# Changes to a minibinder against a pentatricopeptide repeat protein

Target, a pentatricopeptide repeat-containing protein from asterids (possibly a single domain): MPDVKAYTVMMNGLCQQGLLDEAKELLVKMEENRCIPNDFTYNTIVKGFLKRERYREATTLLDEMLARGFTADATTSEIVVDLLLAKSQDPAQLEMIKRILPTRKDGKENLE

Starting minibinder, 79 residues: QMKKVFKKFEKLYEKVKGDKSPAGFIFHLIFNSMKPKAKEDSEKARKKLIKALKVLKFLFKDNKEIKKALEDLIEELKQ

This is the structural model for those sequences.
Amino acid sequence: MPDVKAYTVMMNGLCQQGLLDEAKELLVKMEENRCIPNDFTYNTIVKGFLKRERYREATTLLDEMLARGFTADATTSEIVVDLLLAKSQDPAQLEMIKRILPTRKDGKENLE
Amino acid sequence: QMKKVFKKFEKLYEKVKGDKSPAGFIFHLIFNSMKPKAKEDSEKARKKLIKALKVLKFLFKDNKEIKKALEDLIEELKQ
Repeated sequence: MPDVKAYTVMMNGLCQQGLLDEAKELLVKMEENRCIPNDFTYNTIVKGFLKRERYREATTLLDEMLARGFTADATTSEIVVDLLLAKSQDPAQLEMIKRILPTRKDGKENLE
Repeated sequence: QMKKVFKKFEKLYEKVKGDKSPAGFIFHLIFNSMKPKAKEDSEKARKKLIKALKVLKFLFKDNKEIKKALEDLIEELKQ
């Protein structure tokens, strides 16, 4: 039975081969098998999608990561920041900027 | 001087550190990525920090205190 580390290693291998859809399916399978993704898991797959310029999907994964209370590591942070700082007209990059705008008013508390 | 500005940037980050919004998360990402570069007193590192501070200024445009602090840091780096 794979543990979190084993799943994350396999996921990293898929990302390095450009098999990003397979990596995403593995993330889903991981939870179905009661193996809870952690900070390292999400940092691995987010980096994989960012490096392959799959920005919309990377943004979705980053949102999932944030929603679960996880944080980006130093290398993930650098990749995201470099993309934010680029002067590209890439719509996925513009969408990422829009998603981080502080005008959201959905401050619902989980305990209620 | 990158070191002086980064110390001020770090103090500003401490005020924002508990901000759970997407803007606060991006501030965290930018701080973490710039921290190792603060030791490089280079033109490339300075320009990158200025760009990063401008992104943060945009993200915090509705927070007068944070926006002003970011503007001051940008001006200090341009000197």

The site on the target is mostly helical. It includes nonpolar residues (Leu66, Val80, Val81, Leu84, Leu85, Leu94) and acidic ones (Glu78, Asp82, Glu95), with loops at Thr71–Ala72 and Leu101–Lys105. All changes are made in the binder, each on the best design so far, called the baseline. Every structure and every gain, loss or neutral effect here is a computational estimate, not a measurement.

## 1. Val55Leu

With Val55Leu, the complex is predicted to form more readily. The starting design has no reliable placement on the target, so there are no earlier contacts to compare. In the mutant, Leu55 in helix 3 rests against the target's Leu85 and Leu94. The longer side chain may reach a nonpolar patch that valine cannot. This mutant becomes the baseline.

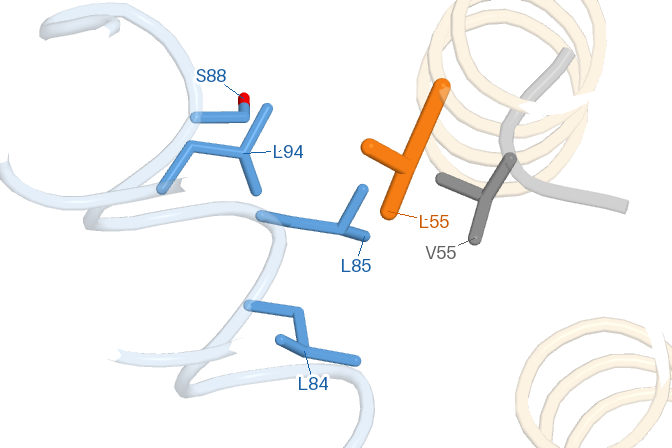
Val55Leu, with the old side chain in gray, the new one in orange, and target Leu84, Leu85, Ser88 and Leu94 in blue. These views use one predicted model apiece and draw its polar contacts as dashes; the text goes by what most predictions agree on, which may be fewer bonds.

## 2. Pro22Ser and Ala52Leu

Together, Pro22Ser and Ala52Leu improve predicted affinity. In helix 2, Pro22 lies against target Thr103, whereas serine only grazes Lys98 and Thr103. In helix 3, Ala52 hardly reaches target Leu85, but leucine meets both Val81 and Leu85, while the binder's Leu55 gives up its Leu85 contact. The extra nonpolar packing is a plausible cause, though neither change is tested alone. Both are carried forward.

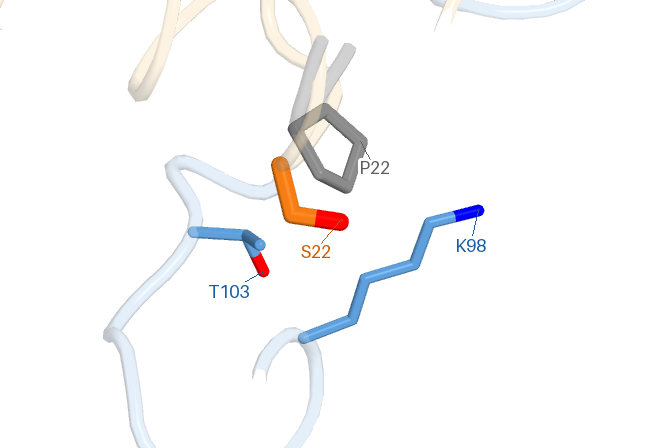
Pro22Ser beside target Lys98 and Thr103.

## 3. Ser22His and Leu29Tyr

Ser22His with Leu29Tyr is expected to give a far worse binder. In the baseline, Ser22 lightly touches target Lys98 and Thr103, and Leu29 in helix 2 sits against Ser77 and Val80. The mutant cannot be placed with confidence. Tyrosine may be too bulky or polar for the leucine's position, but the histidine could also contribute. Neither is kept.

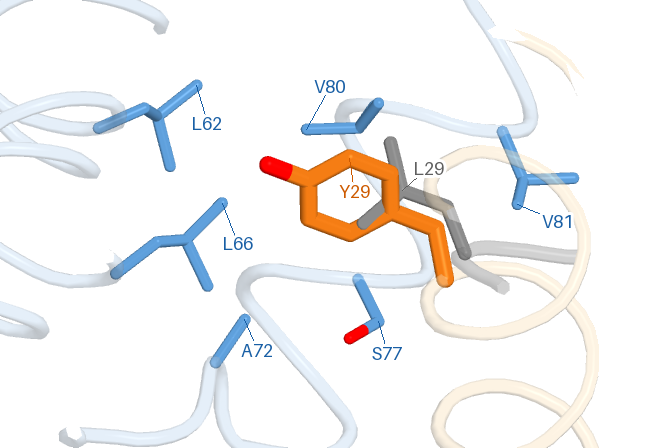
Leu29Tyr among target Leu62, Leu66, Ala72, Ser77, Val80 and Val81.

## 4. Leu29His and Lys37His

After Leu29His and Lys37His, the modelled complex forms much less readily. The changes replace both the leucine facing target Ser77 and Val80 and the helix 2 lysine that makes a salt bridge with target Glu78. Histidine is more polar than leucine and, unlike lysine, mostly uncharged, so either change could hurt. No dependable arrangement emerges, and the baseline stands.

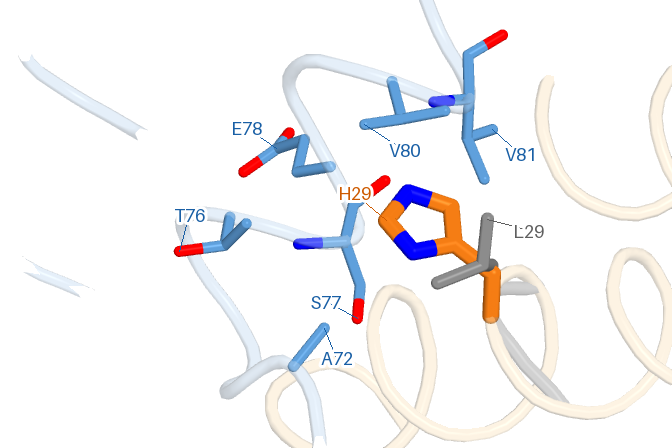
Leu29His laid onto the baseline's pose, near target Ser77, Glu78, Val80 and Val81.

## 5. Leu29Arg

Leu29Arg sharply weakens predicted affinity. This change alone leaves the binder without a clear docking position. Leucine's contact with target Ser77 and Val80 therefore looks central, and a long, charged side chain is probably costly to bury there. Leu29 stays.

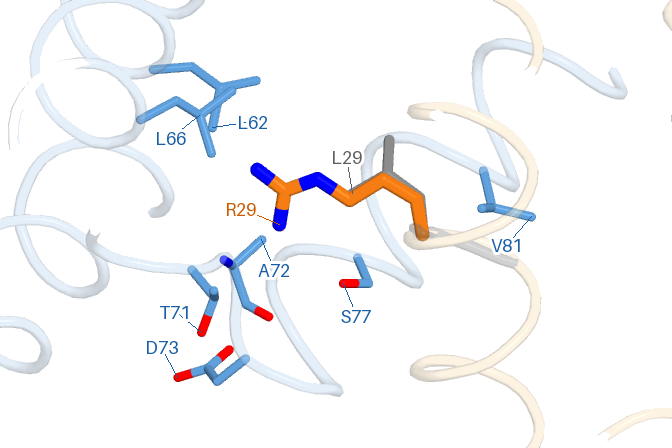
Leu29Arg overlaid on the baseline's pose, near target Leu66, Ala72, Asp73, Ser77 and Val81.

## 6. Ile26Trp

Ile26Trp is predicted to make a worse binder. Ile26 in helix 2 nestles against target Leu84 and Leu101. Tryptophan keeps both, adds Val80 and Ile100, and hydrogen-bonds to the Ile100 backbone, but the binder shifts.

Its His28 now meets target Thr71 and its Leu55 meets Leu84, while its Lys20, Phe25 and Leu29 lose their packing with Arg104, Pro102 and Val80, respectively. Making room for the large ring seems to cost more than the local contacts repay. The change is dropped.

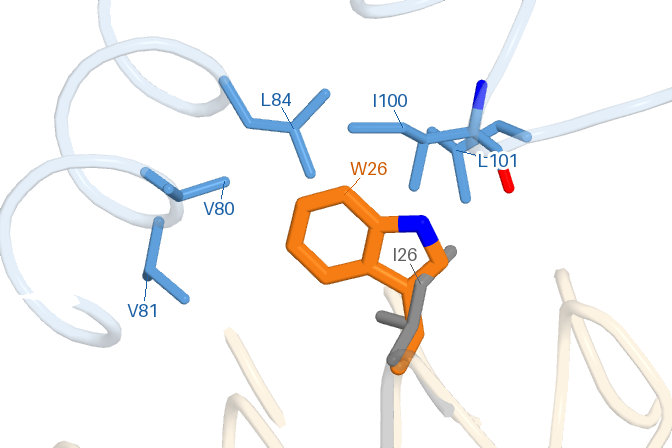
Ile26Trp, with the old binder laid onto the new pose, near target Val80, Leu84, Ile100 and Leu101.

## 7. Asn32Gln

With Asn32Gln, the complex is computed to form about as readily. Asn32 in helix 2 hydrogen-bonds to the backbone of target Ala72, while the longer glutamine only brushes Ala72, Ala74 and Ser77. That bond apparently adds little, perhaps because water can replace it. The baseline keeps asparagine.

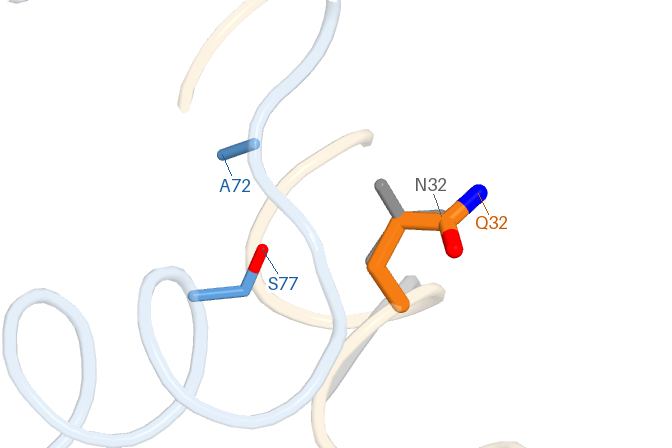
Asn32Gln beside target Ala72 and Ser77.

## 8. Ile26Met and Leu59Ala

Ile26Met plus Leu59Ala leaves predicted affinity about as it is. Methionine retains the contact with target Leu101 but not Leu84. In helix 3, Leu59 leans on target Lys98, whereas alanine just skims Thr103. The binder moves: its His28 and Ser33 gain packing with target Thr71 and Val81, while its Lys20, Phe25 and Ile30 lose packing with Arg104, Pro102 and Val81. The contacts do not clearly explain why this is tolerated. Neither change is kept.

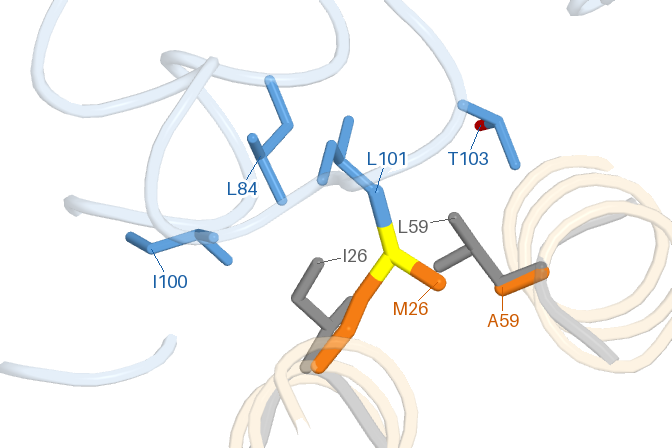
Ile26Met and Leu59Ala, with the old binder laid onto the new pose, near target Leu84, Ile100, Leu101 and Thr103.

## 9. Lys20Gly and Lys51Arg

Lys20Gly with Lys51Arg is expected to be roughly neutral. Lys20, in a binder loop, lies against target Arg104 and Asp106, bringing two positive charges close. Glycine removes that pairing and makes a backbone-to-backbone hydrogen bond with Arg104. In helix 3, Arg51 presses on target Leu85, which Lys51 scarcely reaches. These contacts look helpful and leave the flat result unexplained. The baseline is unchanged.

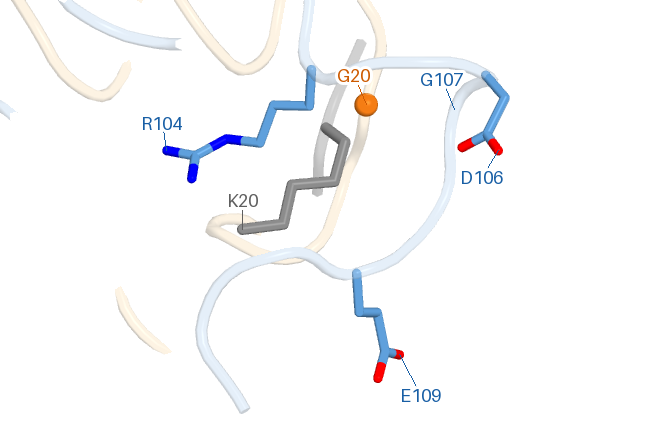
Lys20Gly near target Arg104, Asp106, Gly107 and Glu109.

## 10. Phe25Tyr

After Phe25Tyr, the modelled complex forms about as readily. Phe25 in helix 2 contacts target Leu62, Leu66, Leu101 and Pro102. With tyrosine the binder shifts, and only Pro102 remains against the ring. The hydroxyl may sit awkwardly among leucines, yet the lost packing carries no evident penalty. Phenylalanine is retained.

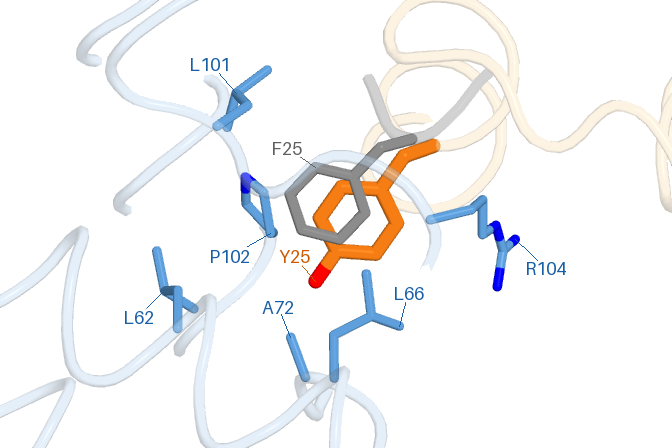
Phe25Tyr among target Leu62, Leu66, Leu101, Pro102 and Arg104.

## 11. Ile30Val and Lys48Gln

Ile30Val and Lys48Gln together weaken predicted affinity. Ile30 in helix 2 fits against target Val81, which the shorter valine only grazes. Lys48 in helix 3 forms salt bridges with target Glu78 and Asp82, while neutral glutamine offers just a hydrogen bond to Asp82. Looser packing, lost charge pairing or both could be responsible. The mutant is set aside.

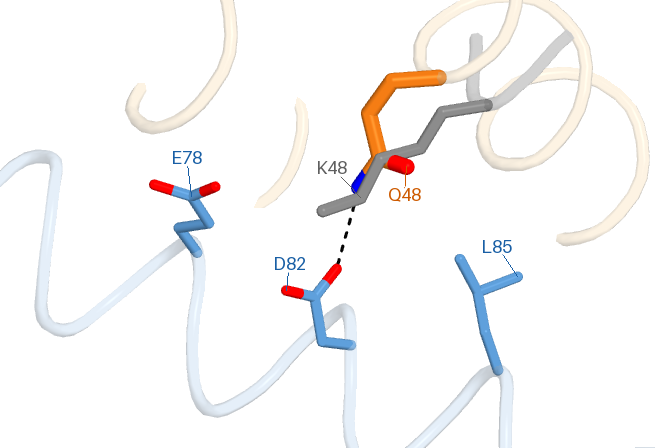
Lys48Gln facing target Glu78, Asp82 and Leu85.

## 12. Ser33Ala

Ser33Ala is predicted to be an essentially neutral change. At this helix 2 position, serine and alanine both tuck against target Ser77 and Glu78, which suggests that the hydroxyl is dispensable. The baseline keeps serine.

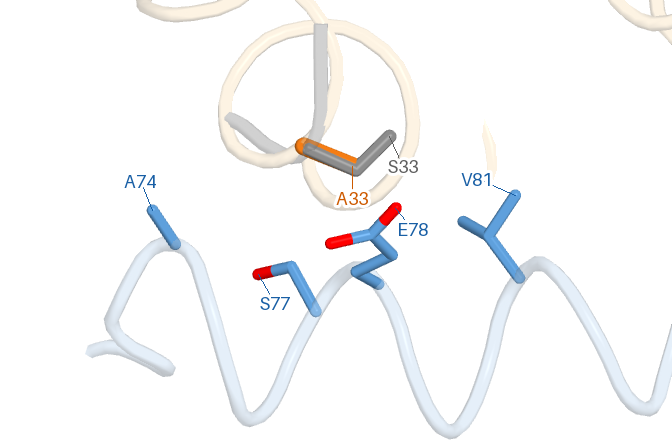
Ser33Ala beside target Ala74, Ser77, Glu78 and Val81.

## 13. His28Glu and Phe58Tyr

With His28Glu and Phe58Tyr, the complex is predicted to form more readily. His28 in helix 2 has no consistent partner, and glutamate only brushes target Thr71. In helix 3, Tyr58 preserves phenylalanine's packing with target Leu94 and adds a hydrogen bond to Glu95. That bond is the most visible gain, but the effects of the two changes cannot be separated. Both enter the baseline.

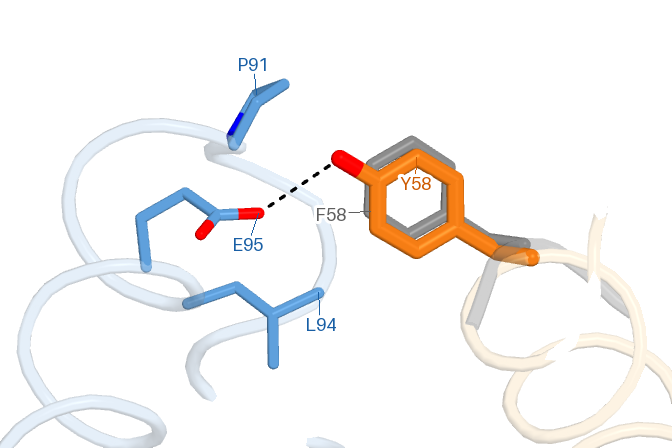
Phe58Tyr beside target Pro91, Leu94 and Glu95.

## 14. Leu29His

On its own, Leu29His greatly weakens computed affinity. Leu29 still rests on target Ser77 and Val80 in the baseline, and the mutant has no trustworthy placement. Since the binder's Lys37 is intact this time, histidine at 29 is enough to cause the loss, probably because a flat, polar ring fits poorly here. The change is discarded.

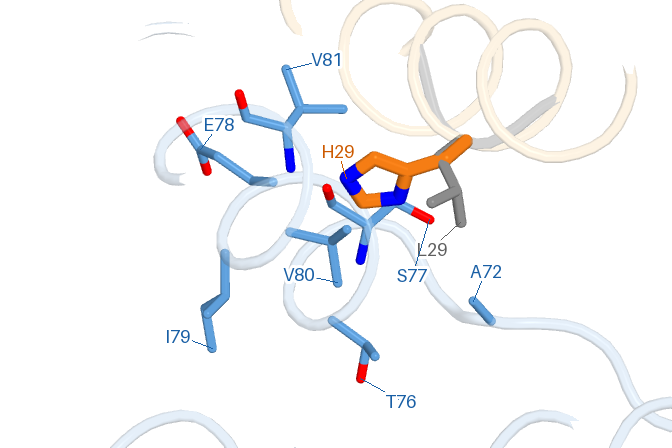
Leu29His overlaid on the baseline's pose, near target Thr76, Ser77, Val80 and Val81.

## 15. Lys20Gly

Lys20Gly alone is expected to give a better binder. In this baseline, Lys20 lies against target Arg104 and shares a backbone hydrogen bond with it. Glycine makes only glancing contact with Thr103, Arg104 and Lys105. The gain may come from removing a positive charge near this basic loop, or from glycine's backbone freedom. Mutant 9 also carries Lys51Arg and starts from an earlier baseline, and either difference could account for its neutral result. Gly20 is carried forward.

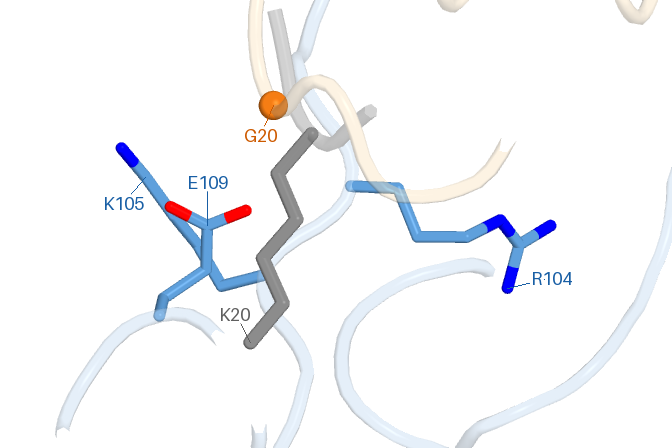
Lys20Gly near target Arg104, Lys105 and Glu109.

## 16. Glu28Asn and Leu29Ser

After Glu28Asn and Leu29Ser, the modelled complex forms far less readily. In the current baseline, Glu28 makes a salt bridge with target Arg104, and Leu29 covers Ser77 and Val80. Asparagine lacks the charge, serine lacks the nonpolar bulk, and the mutant finds no convincing position. This agrees with the other Leu29 replacements, although losing Glu28 may contribute. Neither change is kept.

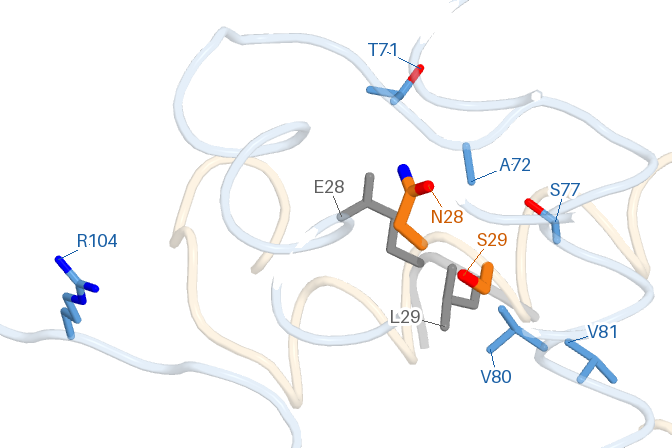
Leu29Ser and Glu28Asn near target Thr71, Ser77, Val80, Val81 and Arg104.

## 17. Ser33Ala

Ser33Ala, made on the newer baseline, leaves predicted affinity about the same. Alanine again keeps serine's contacts with target Ser77 and Glu78, and the binder's Glu28 gains packing against Arg104 without evident benefit. Either small residue seems to serve, and serine stays.

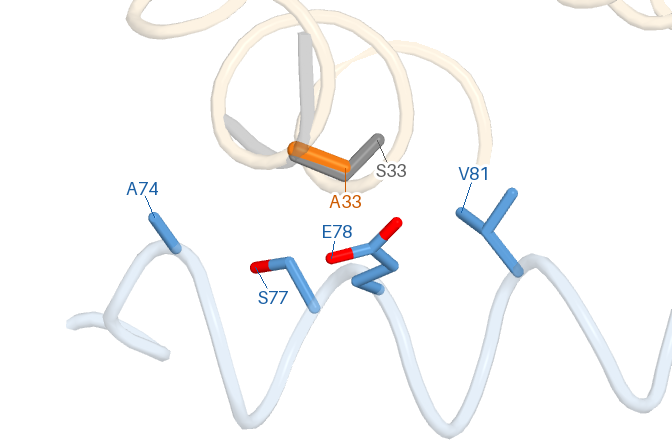
Ser33Ala with target Ala74, Ser77, Glu78 and Val81.

## The resulting design

The best design overall is mutant 15: QMKKVFKKFEKLYEKVKGDGSSAGFIFELIFNSMKPKAKEDSEKARKKLIKLLKLLKYLFKDNKEIKKALEDLIEELKQ

It carries Lys20Gly, Pro22Ser, His28Glu, Ala52Leu, Val55Leu and Phe58Tyr. It is predicted to bind far better than the starting design, and its interface is modelled with confidence.

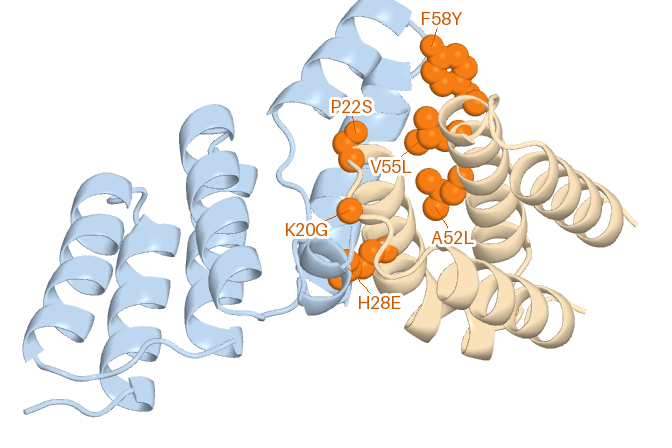
The whole final complex, with the target in pale blue, the binder in pale orange, and side chains that differ from the start as orange spheres.

## What this target wants from a binder

The predictions favor a nonpolar core presented by binder helices 2 and 3. The clearest requirement is leucine at 29, against target Ser77 and Val80. Leucine at 55, which ends up on target Leu94, is favored over valine. Leu52, gained in a paired change, covers target Val81 and Leu85. The binder's Phe25, Ile26 and Ile30 extend this surface to target Leu66, Val81, Leu84, Leu101 and Pro102.

Around the core, the favored design matches charges: binder Lys37 and Lys48 face the acidic patch of target Glu78 and Asp82, and binder Glu28 pairs with Arg104. Binder Tyr58 hydrogen-bonds to target Glu95, and Ser22 to the backbone of Lys98. None of these is tested alone. Glycine in place of Lys20, beside the target's basic loop, is favored as a single change.

The main thing to avoid is replacing binder Leu29: arginine and histidine each cause a large predicted loss, as do pairs containing tyrosine or serine there. Tryptophan at 26 is disfavored despite its extra contacts, as is shortening Ile30 while neutralizing Lys48. The conservative changes tried at binder positions 25, 32 and 33 make little predicted difference.